# Editing a minibinder against a Rotaria UBC core domain

The binder covered a surface made mostly of loops on its target, a UBC core domain-containing protein from Rotaria. Aromatic side chains, a proline and a cysteine lay there among asparagines, with charged residues nearby. The binder, 76 residues long, met this surface with its second and third helices. All structures and outcomes described here were computed, and none was tested by experiment.

Target sequence: MIAPIRISMTRDTVQIRRLYREIQQLKKLSSSIFLLDYDPFSDDDESLTGSKAVPSLLIAGRILPTSEPFRQRSFRISITLTPEYPFEPPAVRFLTPIYHPNIMENGTICIKLLNGYWNYNPCVTFSDIIIAVEKQISTPDLEFSIRPNVAMEYMEKREEYNRQALQYVLQWGLPRV

Starting binder sequence: SDARRVYDKYKAKYRAATTMKQLVTINREYNKAMGKVVDQDPDLAKELVGEIRKLQHTVLVAIREHNLANGLDDDN

The starting binder served as the first working design, and each variant was built from and compared with the working design of the moment.

1. The binding prediction for M20L with V38Y was a large loss. On binder helix 2, M20 had only grazed target W118, while V38 had rested against target P122 and C123. The variant could not be placed reliably on the target. A tyrosine may have been too bulky for the valine's site, but the effects of the two edits could not be separated.

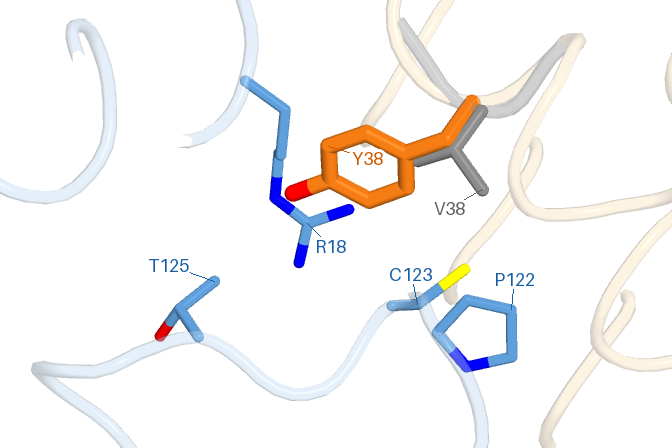
Binder edit V38Y is shown with the old side chain in gray, the new one in orange, and target R18, P122, C123 and T125 in blue. The close-ups each come from a single predicted structure, whose polar contacts are dashed; the discussion ignores those that don't recur across predictions.

2. Assessed with R28F, N31L and D39Y, the binder was predicted to fall far short of the working design. In helix 2, R28 had hydrogen-bonded to target Y117, N31 had touched target P122, and D39 had formed a salt bridge with target R21. No dependable binding arrangement remained. Trading these polar groups for more hydrophobic ones probably removed interactions that oriented the helix.

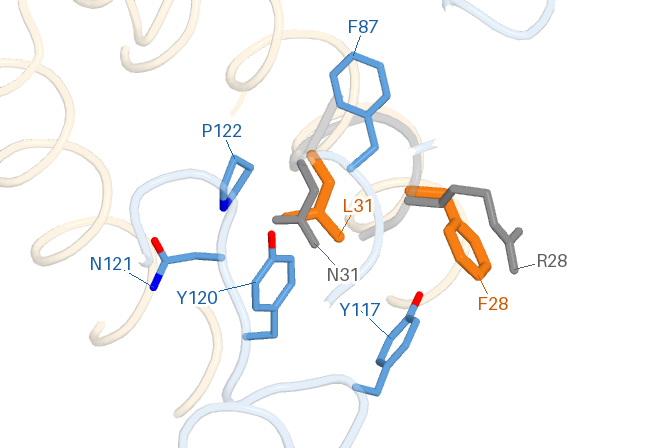
Binder edits N31L and R28F are shown with target F87, Y117, Y120, N121 and P122.

3. With D39G and R53K in place, the modelled binder performed far below the working design, and its position became uncertain. Glycine could not keep the salt bridge to target R21 and may also have loosened helix 2. On helix 3, R53 had hydrogen-bonded to target N119 and the backbone of target W118. Lysine kept the charge with a different shape, so either edit could have contributed.

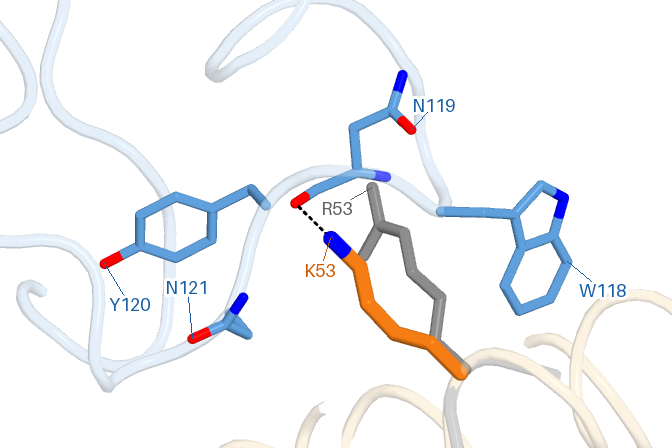
Binder edit R53K is shown beside target W118, N119, Y120 and N121.

4. When K32L was introduced, predicted binding was greatly weakened. K32, on binder helix 2, had lain against target F87, and this edit alone left no credible complex. Leucine can pack on an aromatic ring, so the result suggested that the site also needed the length or positive charge of lysine.

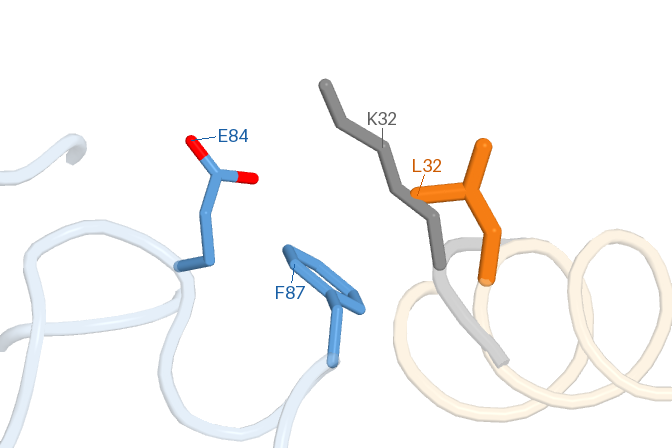
Binder edit K32L is shown with target E84 and F87.

5. Bearing T25A and K32R, the binder was predicted to bind more strongly. R32 kept the packing against target F87 and added a salt bridge to target E84, while binder M20 settled onto target W118. Position 25, also in helix 2, made no lasting target contact before or after. Arginine was therefore the likelier cause, although it was not tested alone. Both edits entered the working design.

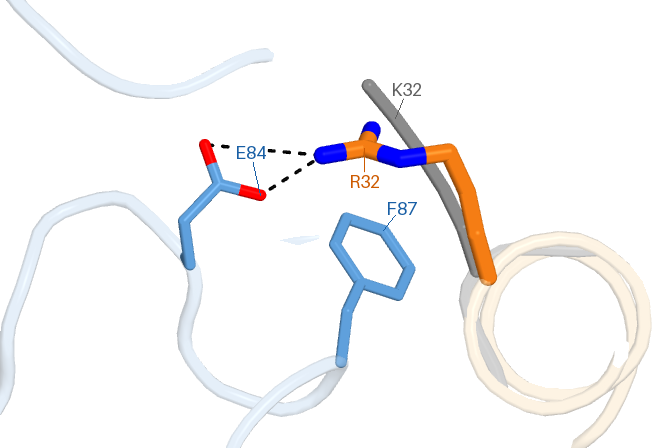
Binder edit K32R is shown with target E84 and F87.

6. The computed verdict on R32F with K46L was a heavy loss. Phenylalanine could not replace the salt bridge from binder R32 to target E84, whatever it offered the ring of target F87. K46, on binder helix 3, had only brushed target C123. The variant had no well-defined placement, plausibly because one or both positive charges mattered.

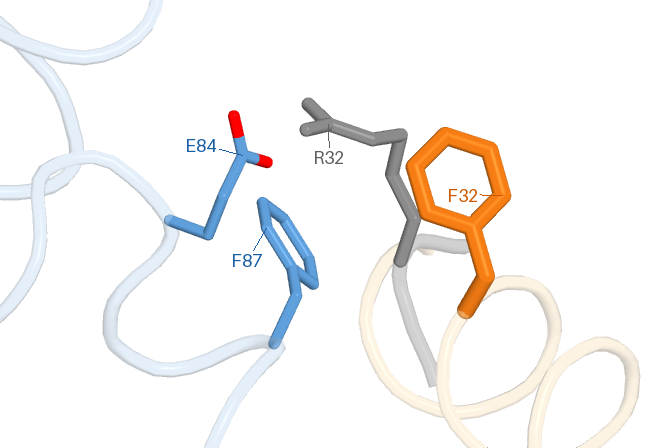
Binder edit R32F is shown near target E84 and F87.

7. Evaluated with R28L and V49L, the binder fell far behind the working design in the prediction. Leucine at position 28 gave up the hydrogen bond to target Y117. V49, on binder helix 3, had fitted against target N121 and C123, where a longer side chain may have crowded the loop. No trustworthy complex emerged to distinguish these explanations.

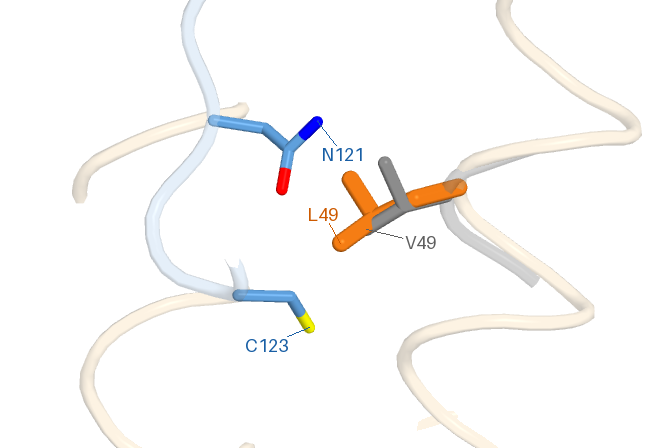
Binder edit V49L is shown beside target N121 and C123.

8. With D39S in place, the binder was expected to perform far worse than the working design. Binder D39 had packed against target R18 and R21, forming a salt bridge with the latter. Serine is polar but shorter and uncharged, and the variant lost its defined position on the target. This single edit suggested that the arginine-bearing target helix needed an acidic partner.

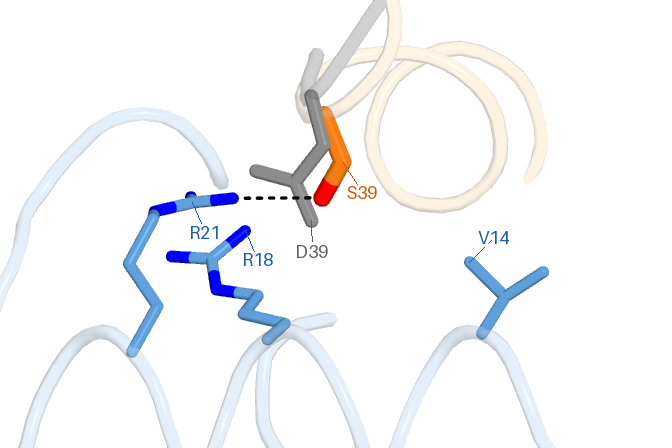
Binder edit D39S is shown with target V14, R18 and R21.

9. When R32S and K46E were introduced, modelled binding weakened sharply, leaving no reliable arrangement. Serine lacked both the charge that had paired binder R32 with target E84 and the long chain that had rested on target F87. Glutamate reversed the charge at binder position 46, near target C123, and may have added to the damage.

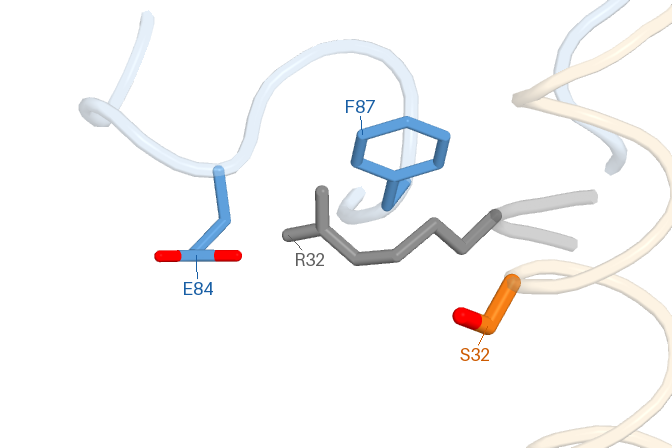
Binder edit R32S is shown with target E84 and F87.

10. Bearing N27I, R32V and Q56L, the binder was predicted to bind far less strongly. N27, on helix 2, had hydrogen-bonded to the backbone of target Y117, whereas Q56, on helix 3, had no persistent contact. The new interface could not be defined. Losing the salt bridge from R32 to target E84 fitted the earlier results, though the other edits could not be cleared.

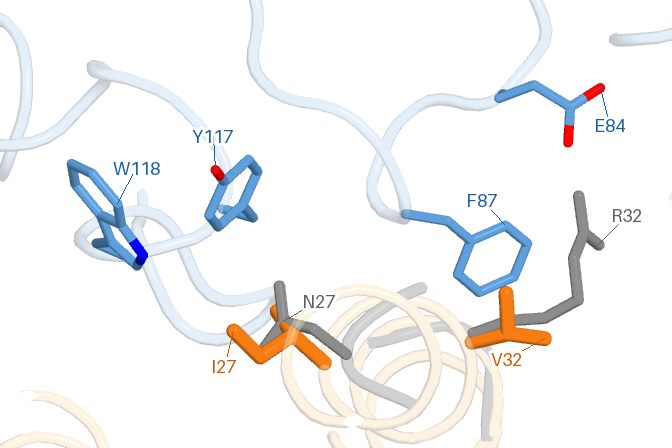
Binder edits N27I and R32V are shown with target E84, F87, Y117 and W118.

11. The binding prediction for K46F with L60E was a large loss. L60, on binder helix 3, had packed against target W118, and a carboxylate was probably a poor partner for that largely nonpolar ring. K46F also replaced a flexible, charged side chain near target C123 with a bulky one. Without a convincing complex, neither edit could be singled out.

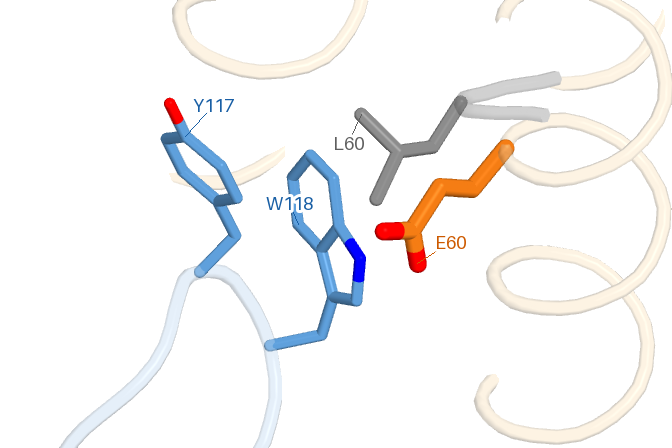
Binder edit L60E is shown beside target Y117 and W118.

12. Assessed with R32K and R53F, the modelled binder did far worse than the working design and found no clear seat on the target. Lysine at position 32 put the salt bridge to target E84 at risk, but it had supported an interface in the starting binder. Suspicion thus fell more on F53, whose ring could not supply the hydrogen bonds to target W118 and N119.

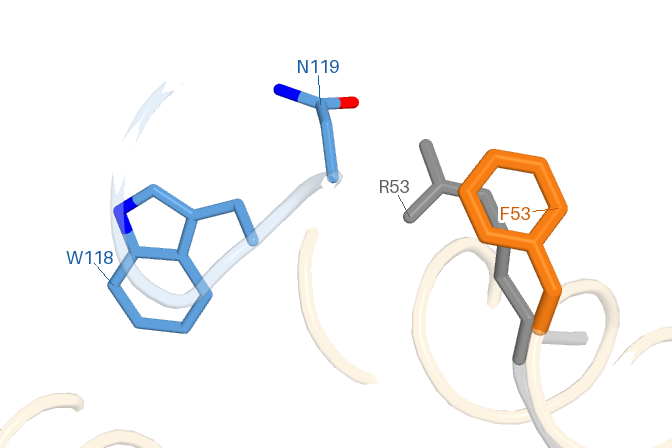
Binder edit R53F is shown with target W118 and N119.

13. With V24K, N27V and R53Q in place, the binder was predicted to outperform the working design. On helix 2, K24 preserved the packing on target Y117 and W118 and added a backbone hydrogen bond to Y117. V27 exchanged a hydrogen bond to the Y117 backbone for packing on both aromatic residues. On helix 3, Q53 bonded to the backbone of target N119 and lay against target N121, while binder Q56 took over the bond that R53 had made to the W118 backbone. Fuller packing and rearranged hydrogen bonds may both have helped, and all three edits were carried forward.

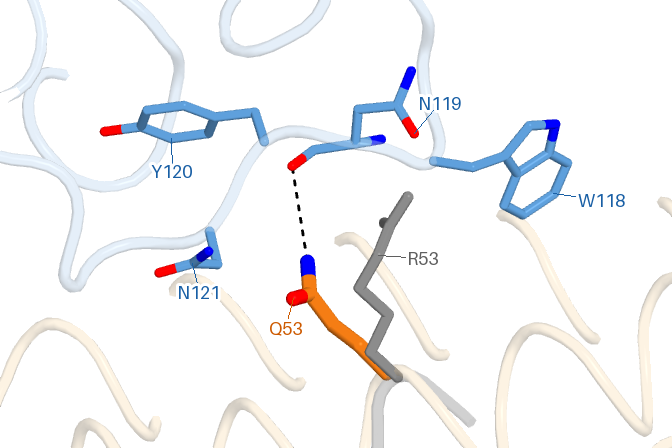
Binder edit R53Q is shown with target W118, N119, Y120 and N121.

14. When L23A, V38N and V49F were introduced, computed binding was severely weakened. On helix 2, alanine shortened a side chain that had touched target W118, and asparagine put an amide where valine had met target P122 and C123. Phenylalanine added bulk at the helix 3 contact with target N121 and C123. Any of these could have explained why no secure placement was found.

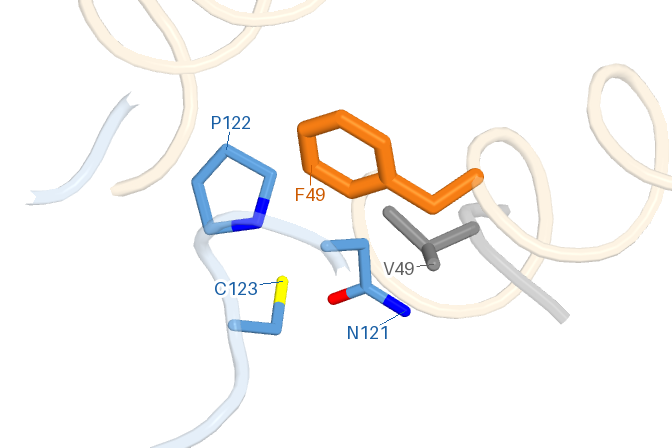
Binder edit V49F is shown beside target N121, P122 and C123.

15. Bearing V49T, the binder was expected to bind more strongly. Threonine, branched like valine and similar in size, kept the packing on target N121 and C123. Nearby, binder K46 now packed on C123, and binder Q53 gained a hydrogen bond to N121. The hydroxyl may have suited this partly polar site, although T49 showed no hydrogen bond of its own to the target. The edit joined the working design.

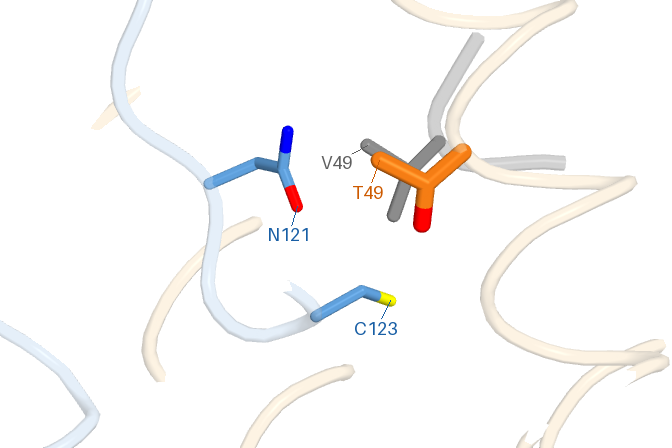
Binder edit V49T is shown with target N121 and C123.

16. The computed verdict on Q53R was a loss. Binder R53 still packed on target N121, but it bonded to the backbone of target Y120 in place of glutamine's hydrogen bonds to N121 and the N119 backbone. In this setting the shorter amide apparently matched the loop better, and Q53 was retained.

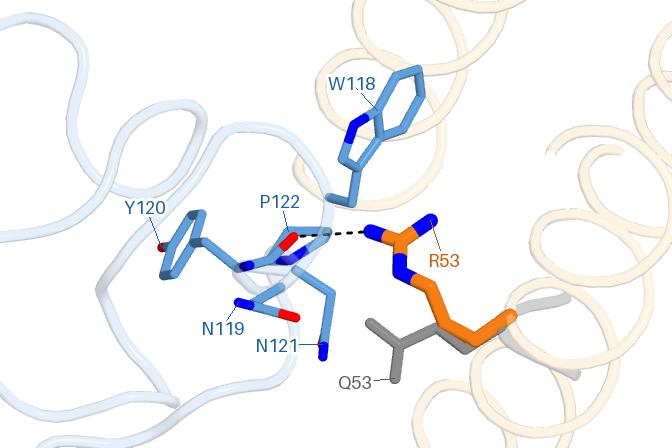
Binder edit Q53R is shown with target W118, N119, Y120, N121 and P122.

The best design was variant 15, which carried V24K, T25A, N27V, K32R, V49T and R53Q. It was predicted to bind far better than the starting binder, with a confidently modelled interface.

Final binder sequence: SDARRVYDKYKAKYRAATTMKQLKAIVREYNRAMGKVVDQDPDLAKELTGEIQKLQHTVLVAIREHNLANGLDDDN

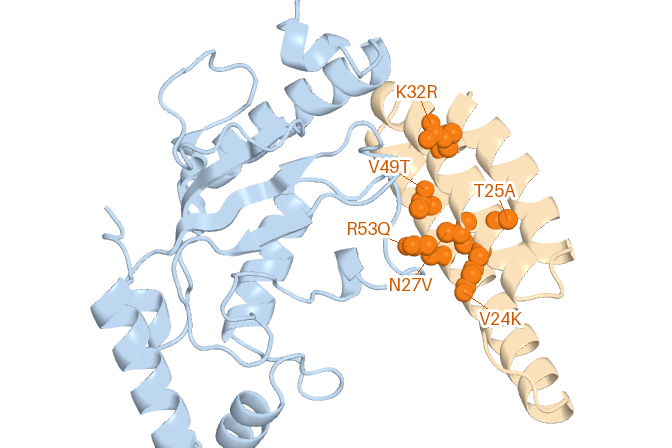
The whole final complex is shown with the target in pale blue, the binder in pale orange, and side chains that differ from the start as orange spheres.

Overall, the predictions favored a binder that covered target Y117 and W118 with aliphatic groups, supplied by M20, L23, V27, L60 and the long chain of K24. Binder N31, M34 and V38 covered target P122, and binder K36 joined R32 on target F87. Beside target C123, compact branched residues were preferred, with valine at binder position 38 and threonine at 49. Glutamines at binder positions 53 and 56 provided hydrogen bonds to the target loop's backbone.

The predictions also favored complementary charges: binder R32 opposite target E84, and binder D39 opposite target R21. Binder K46 paired with target D128 in the final model, although it was never edited alone. The clearest changes to avoid were removing the positive charge at position 32 or the negative charge at 39. Larger side chains at 38 or 49, an aromatic ring at 53 and an acid at 60 also appeared unfavorable, but that evidence came only from combined edits.